Side-chain replacements in a nanobody designed against acyl carrier protein AcpA

The starting design is a 121-residue nanobody with no reliably predicted position on its target, the mycobacterial acyl carrier protein AcpA. All structures and binding outcomes described here are computed rather than measured.

Target sequence: MKEAINATIQRILRTDRGITANQVLVDDLGFDSLKLFQLITELEDEFDIAISFRDAQNIKTVGDVYTSVAVWFPETAKPAPLGKGTA

Starting design: EVQLVESGGGVVQPGGSLRLSCAASGFTLSDFDMYWYRQAAGIERELIARIRPEGYTYYVDSVKGRFTISRDNSENTMYLQMNSLRAEDTGLYYCAKILPHDFDGFLEVIWGQGTLVTVSS

Here is the predicted structure of the unmutated complex.
């Protein structure tokens, strides 16, 4: 899943640069509105999922992209440790 | 301790309705993205609905227009109203809280135990 997402990002940016979850799409990778729309559309097609306009507006980092896809495939997630998740 | 407890499952005829509950403890439910998943026998869990802290909802196409997610902040409980139920809606229904990860590369999920919905004549 992450490798496929990273390959799509690299194709859109036309780069061999390594992709990591901490990178900010706009500030670190140079995404603009057109590239972000392209990314969302290609991921929707690749994974057969839907990413709403509101969800897309909340995507800032590569990690946010991973989460937006992964919620469709919960069997790839690990169980949270007891007590984790309180703010 | 963070916990989610589903309830409200049962046996219903096609076209019938059920309301599921997801009682949360150890955190304020309305502060987080909260999800409903279901699992039919022999397949993986599938996403069906989400509610955001702001109240915005999302539904997959197969349930859109039939299912409604809501919550009651005074009871720290999320609901799934299921109408016009079909045989293919049969399965275990789970609520889930998805934790924000710190970019260690793992998605972490808190699950309830599930509540069984059976749609049969």
């Amino acid at each position: 899943m992450k490798e496929a997402i990273n390959a799509t990002i690299q194709r859109i940016l036309r780069t061999d640069r390594g992709i990591t979850a901490n990178q900010v799409l706009v500030d670190d990778l140079g995404f603009d509105s057109l590239k972000l729309f392209q990314l969302i559309t290609e991921l929707e097609d690749e994974f057969d999922i839907a990413i709403s306009f509101r969800d897309a507006q909340n995507i800032k980092t590569v990690g946010d992209v991973y989460t937006s896809v992964a919620v469709w495939f919960p069997e790839t997630a690990k169980p949270a440790p007891l007590g984790k998740g309180t703010a | 301790e963070v916990q989610l407890v589903e309830s409200g499952g049962g046996v219903v005829q096609p076209g019938g309705s059920l309301r599921l509950s997801c009682a949360a403890s150890g955190f304020t439910l309305s502060d987080f993205d909260m999800y409903w998943y279901r699992q039919a026998a022999g397949i993986e869990r599938e996403l069906i609905a989400r509610i955001r802290p702001e109240g915005y909802t999302y539904y997959v196409d197969s349930v859109k227009g039939r299912f409604t997610i809501s919550r009651d902040n005074s009871e720290n409980t999320m609901y799934l109203q299921m109408n016009s139920l079909r045989a293919e809606d049969t399965g275990l229904y789970y609520c889930a809280k998805i934790l924000p990860h710190d970019f260690d590369g793992f998605l972490e999920v808190i699950w309830g135990q599930g509540t069984l919905v059976t749609v049969s004549s």

Residues are numbered sequentially along each chain, not by an antibody convention. Each candidate is made from, and compared with, the best binder so far, called the baseline.

(1) R52->N in CDR2 and I98->N in CDR3 put small amides in place of a charged and a hydrophobic side chain, neither with identifiable partners. Once they are introduced, the nanobody becomes a weaker predicted binder, and the baseline stands. The candidate also lacks a reliable pose, so contacts cannot explain the loss.

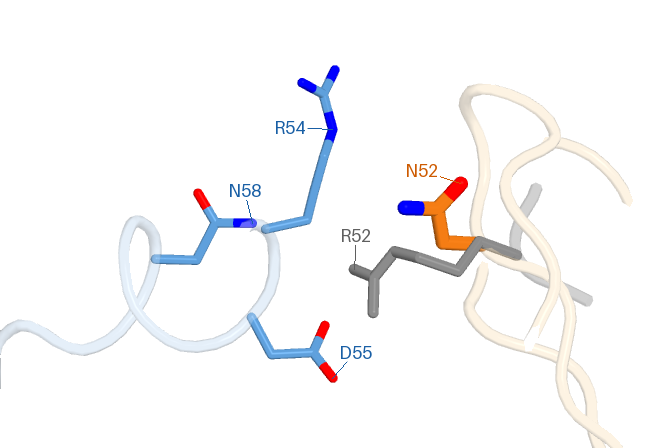
R52->N is shown near target R54, D55 and N58, with the old side chain gray, the new one orange and target residues blue. Dashes in these pictures mark polar contacts in a single prediction; the description keeps to bonds found in a majority of the models.

(2) Y56->H in CDR2 and H101->V in CDR3 replace two ring-bearing residues whose contacts are unknown. Against the baseline, predicted binding is a tie, and neither is kept. The binder's placement remains uncertain, leaving no structural interpretation.

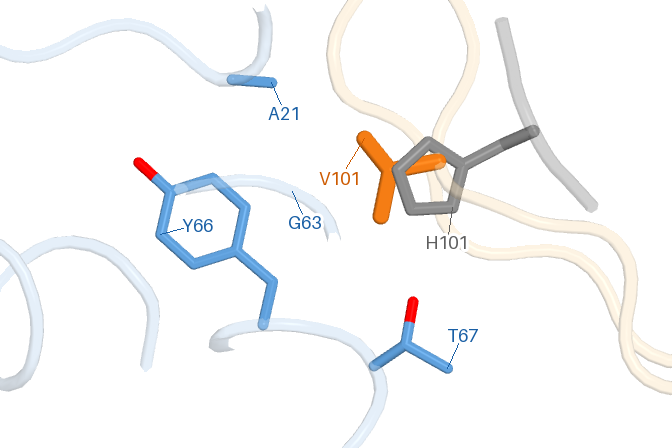
H101->V is shown with target A21, G63, Y66 and T67.

(3) Y35->R exchanges an aromatic CDR1 residue, also without assignable contacts, for a flexible, positively charged one. Applied to this binder, it is predicted to be detrimental to binding and is dropped. No dependable pose emerges to show why.

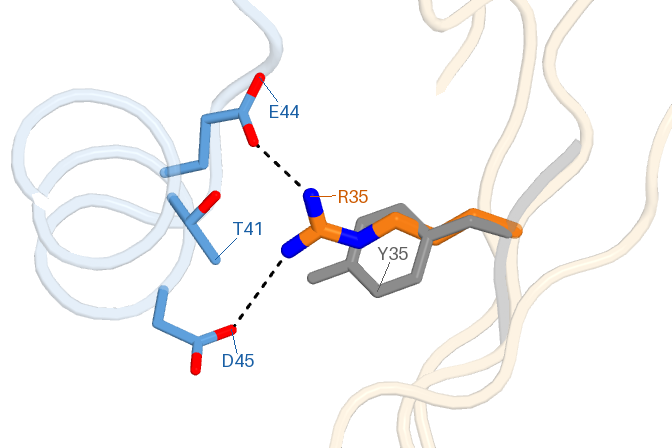
Y35->R is shown with target T41, E44 and D45, with the old binder laid onto the new pose.

(4) F106->D and E108->T remove a ring and relocate a negative charge within CDR3, where contacts are so far undefined. The pair is predicted to bind more tightly than the baseline, and both are carried forward. The binder now has a defined pose: D106 forms salt bridges with target K2 and K78 and rests against the latter, while T108 contacts target A80. Pairing an acid with two lysines plausibly helps, although neither replacement is tested alone.

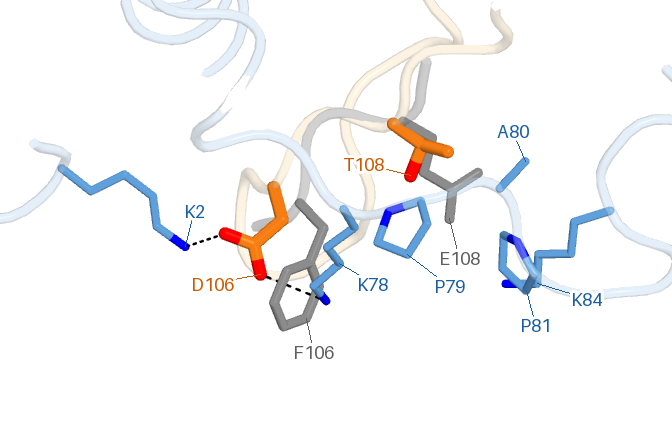
F106->D and E108->T are shown with target K2, K78, P79, A80, P81 and K84.

(5) F103->S removes a CDR3 ring that only grazes target loop residues A21 and N22. The candidate is expected to bind about as well as the baseline and is not retained. S103 brushes A21 alone, suggesting that the ring contributes little.

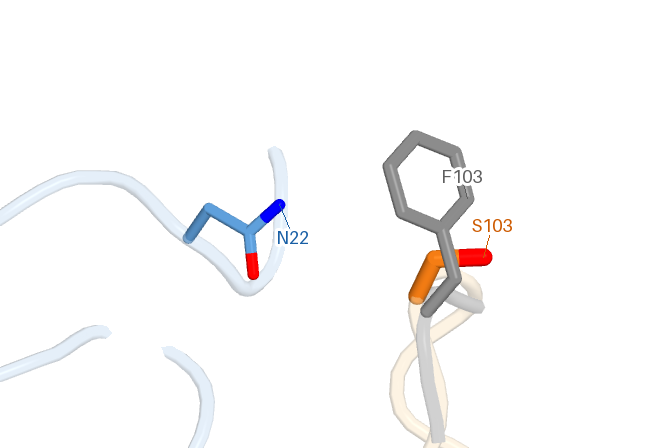
F103->S is shown beside target N22.

(6) G26->D adds an acid at a CDR1 position with no persistent target contact. With it, the nanobody becomes neither a tighter nor a weaker predicted binder, and glycine stays. D26 finds no lasting partner either, which probably accounts for the result.

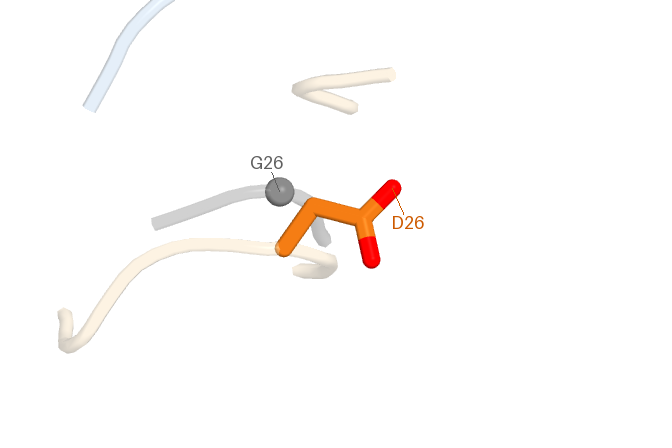
G26->D is shown with no target residue near enough to draw.

(7) F103->H and L107->Q both alter CDR3. F103 skims target A21 and N22, while L107 lies against helical target residues T67 and A70 and shares a backbone hydrogen bond with target K78. The predicted comparison with the baseline is a draw, so neither is adopted. H103 remains peripheral, and Q107 keeps the leucine's contacts while adding a hydrogen bond to T67. That bond may merely repay the cost of taking an amide out of water.

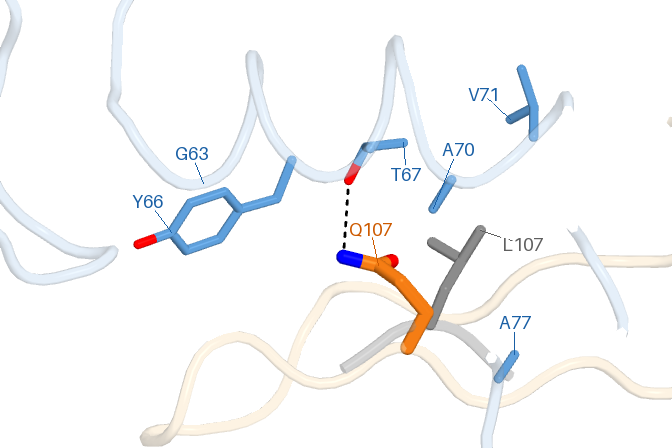
L107->Q is shown with target G63, Y66, T67, A70, V71 and A77.

(8) R52->D reverses a CDR2 charge paired with target D55, and L107->P replaces the leucine resting on target T67 and A70. Together they are predicted to be neutral for binding, leaving the baseline unchanged. D52 forms a salt bridge with target R54, while P107 loses the packing but keeps the backbone bond to target K78. With opposite charges side by side, this target helix can apparently offer a partner to either an acid or a base.

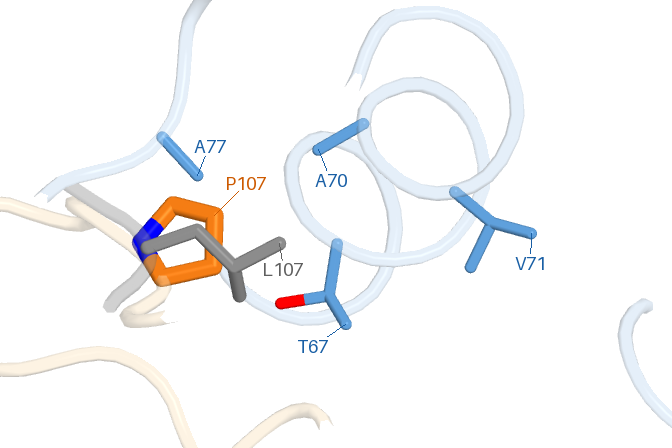
L107->P is shown with target T67, A70, V71 and A77.

(9) E54->Y changes a CDR2 residue in glancing contact with target N58. V109->I enlarges a CDR3 residue that touches target A77 and bonds backbone to backbone with target K78. The pair is probably indistinguishable from the baseline in predicted binding and is not kept. Y54 has no stable partner, and I109 adds packing against target P74 but loses the backbone bond. Salt bridges from binder R45 to target E75 and binder D106 to target K78 also lapse, and binder E44 approaches the like-charged E75. The added packing may offset these costs.

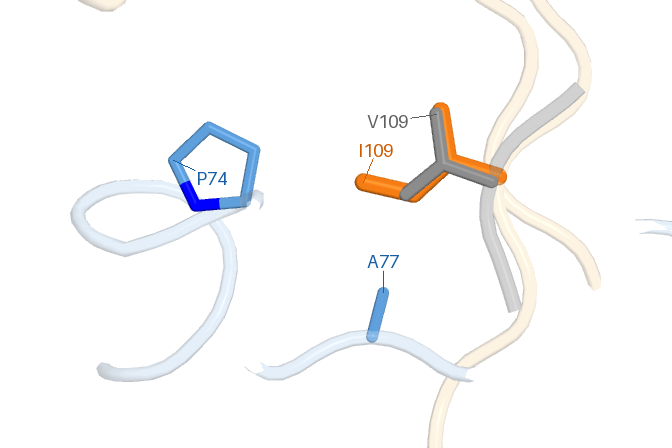
V109->I is shown with target P74 and A77.

(10) D102->K and D106->I remove two CDR3 acids, both salt-bridged to target K78 and the second also to target K2. This candidate is expected to bind less tightly than the baseline and is discarded. K102 only brushes target A21 and N22, and I106 retains just the packing against K78. Binder L107 gains contact with target V71, while binder H101 leaves target G63. Lost charge pairing is the likely cause, though each replacement's share is unknown.

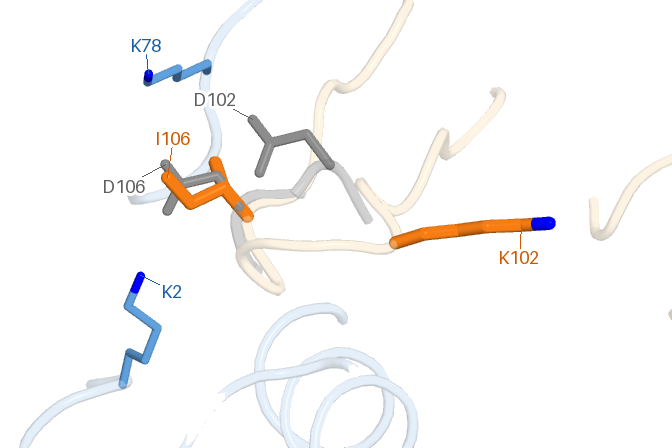
D102->K and D106->I are shown with target K2 and K78.

(11) R50->H shortens a CDR2 side chain that forms a salt bridge with target D55. Once it is introduced, the nanobody becomes a tighter predicted binder and the new baseline. H50 scarcely reaches D55, and binder D33 now lies near that same target acid. Both changes look unfavorable, so the contacts do not explain the gain.

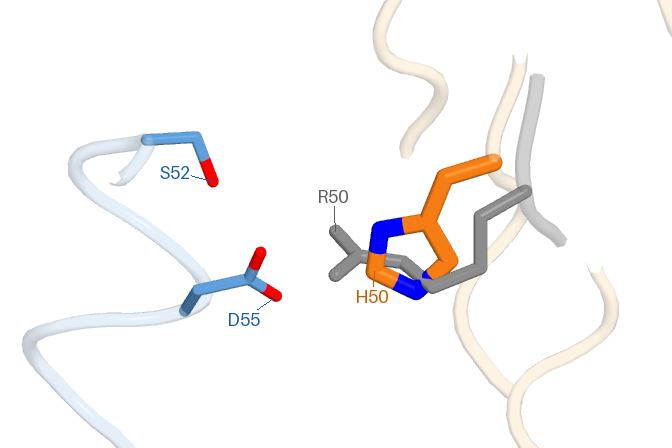
R50->H is shown with target S52 and D55.

(12) F103->I and L107->T place β-branched residues in CDR3. In this baseline, F103 rests on target N22 and L107 on target T67, A70 and A77. Predicted binding comes out level, and the baseline holds. I103 just reaches target A21, while T107 hydrogen-bonds to T67 and keeps both the A70 contact and the backbone bond to target K78. That bond survives every replacement tried at 107, which may explain the position's tolerance.

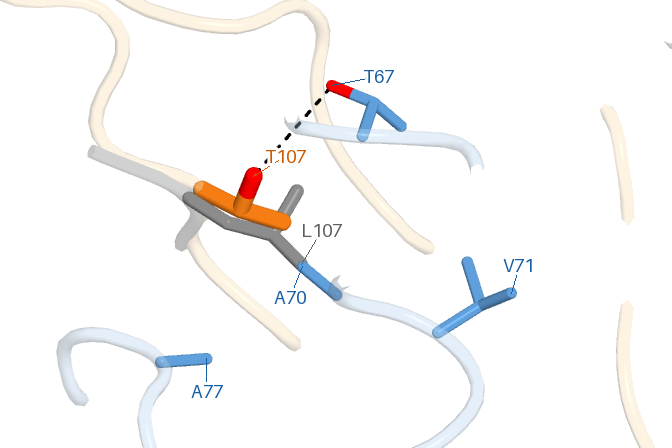
L107->T is shown with target T67, A70, V71 and A77.

(13) F103->H, now alone, makes the ring lying against target N22 smaller and polar. It is predicted to be neutral for binding and is not carried forward. H103 hydrogen-bonds to N22, binder E1 meets target G83, and target E75 loses its bridge with binder R45 as binder E44 draws near. Packing and hydrogen bonding seem interchangeable at this edge of the interface.

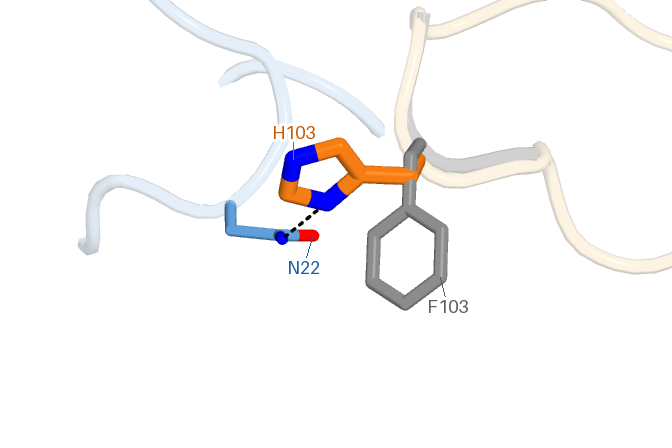
F103->H is shown beside target N22.

(14) V109->Y puts a large aromatic residue where CDR3 contacts target A77. The prediction marks it as probably looser than the baseline, so valine stays. Y109 lies against target P74 and A77 and hydrogen-bonds to the backbone of target A70. Target E75 again trades binder R45 for binder E44, but that also happens in neutral candidates. The contacts give no clear cause, though the ring may be too bulky for a site that accepts valine and isoleucine.

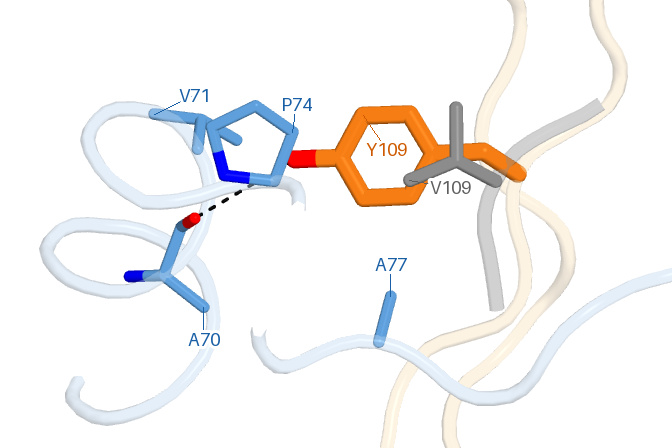
V109->Y is shown with target A70, V71, P74 and A77.

(15) Y58->F removes the hydroxyl from a CDR2 ring lying on target A50 and W72, and I98->W enlarges a CDR3 residue touching target V71. The candidate is expected to bind far more tightly than the baseline, and both replacements are carried forward. F58 keeps the same partners, while W98 spans target A70, V71, P74 and A77. Binder L107 exchanges target A70 for Y66, and target E75 once more loses binder R45 and nears binder E44. Broader coverage of a nonpolar patch is a plausible reason, but the effect of W98 cannot be separated from that of F58.

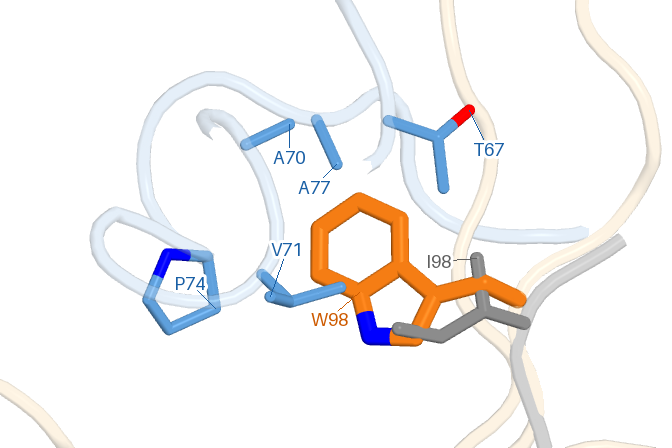
I98->W is shown with target T67, A70, V71, P74 and A77.

(16) Y35->R replaces the CDR1 ring now seated against target V71, and F103->V shrinks a residue that grazes target N22. With both introduced, the nanobody becomes a far weaker predicted binder, and the baseline remains. The candidate has no reliable pose. Since position 103 tolerates other replacements and Y35->R alone is unfavorable in candidate 3, a charge placed against nonpolar V71 is the likelier cause.

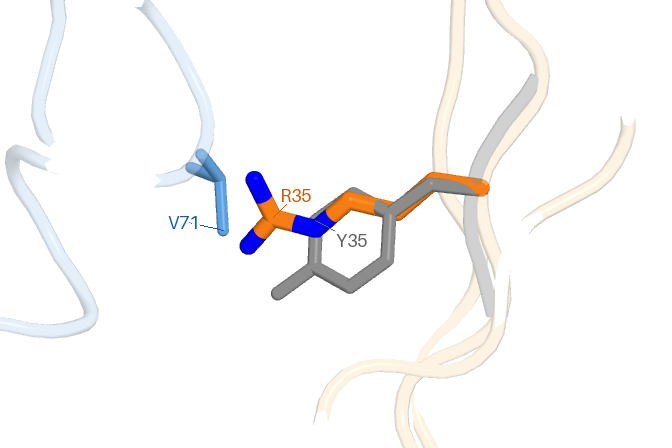
Y35->R is shown with target V71, with the candidate laid onto the earlier design's pose.

(17) G105->Y adds a large side chain where CDR3 lightly touches target K2, A21 and Y66. In predicted binding, the advantage goes to the baseline by a wide margin. Y105 packs against target A21, G63 and Y66, hydrogen-bonds to target T67 and makes a backbone hydrogen bond to K2. Elsewhere, binder D106 displaces D102 as the salt-bridge partner of target K78, binder H101 leaves A21, binder Y56 meets target S52, and binder R45 regains target E75. The added contacts do not explain so large a loss; the loop may depend on glycine's small size or backbone freedom.

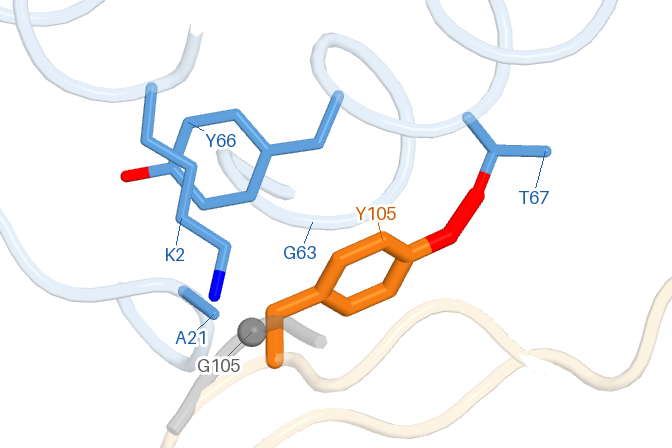
G105->Y is shown with target K2, A21, G63, Y66 and T67.

The best design overall is candidate 15, which carries R50->H, Y58->F, I98->W, F106->D and E108->T. Its interface is confidently modelled, and its predicted binding is far better than that of the start.

Final design: EVQLVESGGGVVQPGGSLRLSCAASGFTLSDFDMYWYRQAAGIERELIAHIRPEGYTFYVDSVKGRFTISRDNSENTMYLQMNSLRAEDTGLYYCAKWLPHDFDGDLTVIWGQGTLVTVSS

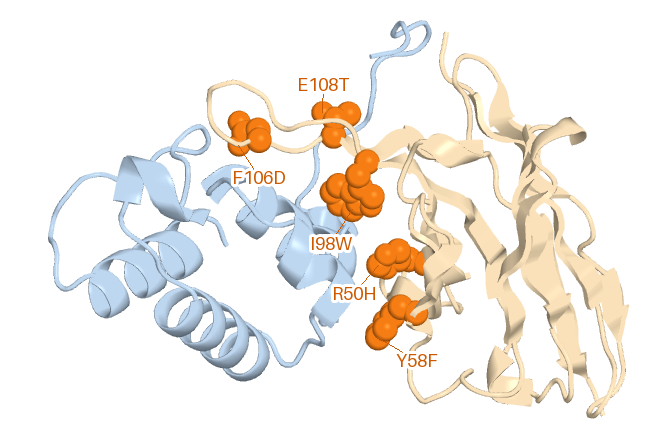
The final complex is shown with the target pale blue, the binder pale orange and the side chains that differ from the start as orange spheres.

The predictions favor a binder that covers the target's largely nonpolar stretch from A70 to A77 with aromatic and aliphatic side chains. Binder Y35, Y37 and W98 gather around target V71, while binder L47, F58 and V60 meet target W72. W98 also reaches target P74 and A77, joined there by binder W111 and V109, respectively. Beside this patch, the predictions favor an acidic CDR3, with D102 paired to target K78 and D106 to target K2, along with threonine at 108 and a backbone bond from position 107 to K78. Histidine is preferred to arginine at binder position 50, for no evident structural reason.

Binder positions 26, 103 and 107 appear permissive, and position 52 accepts either charge opposite target R54 and D55. The predictions argue against arginine at 35, removal of both acids at 102 and 106, and tyrosine in place of G105 or V109, even where the larger side chain makes more contacts.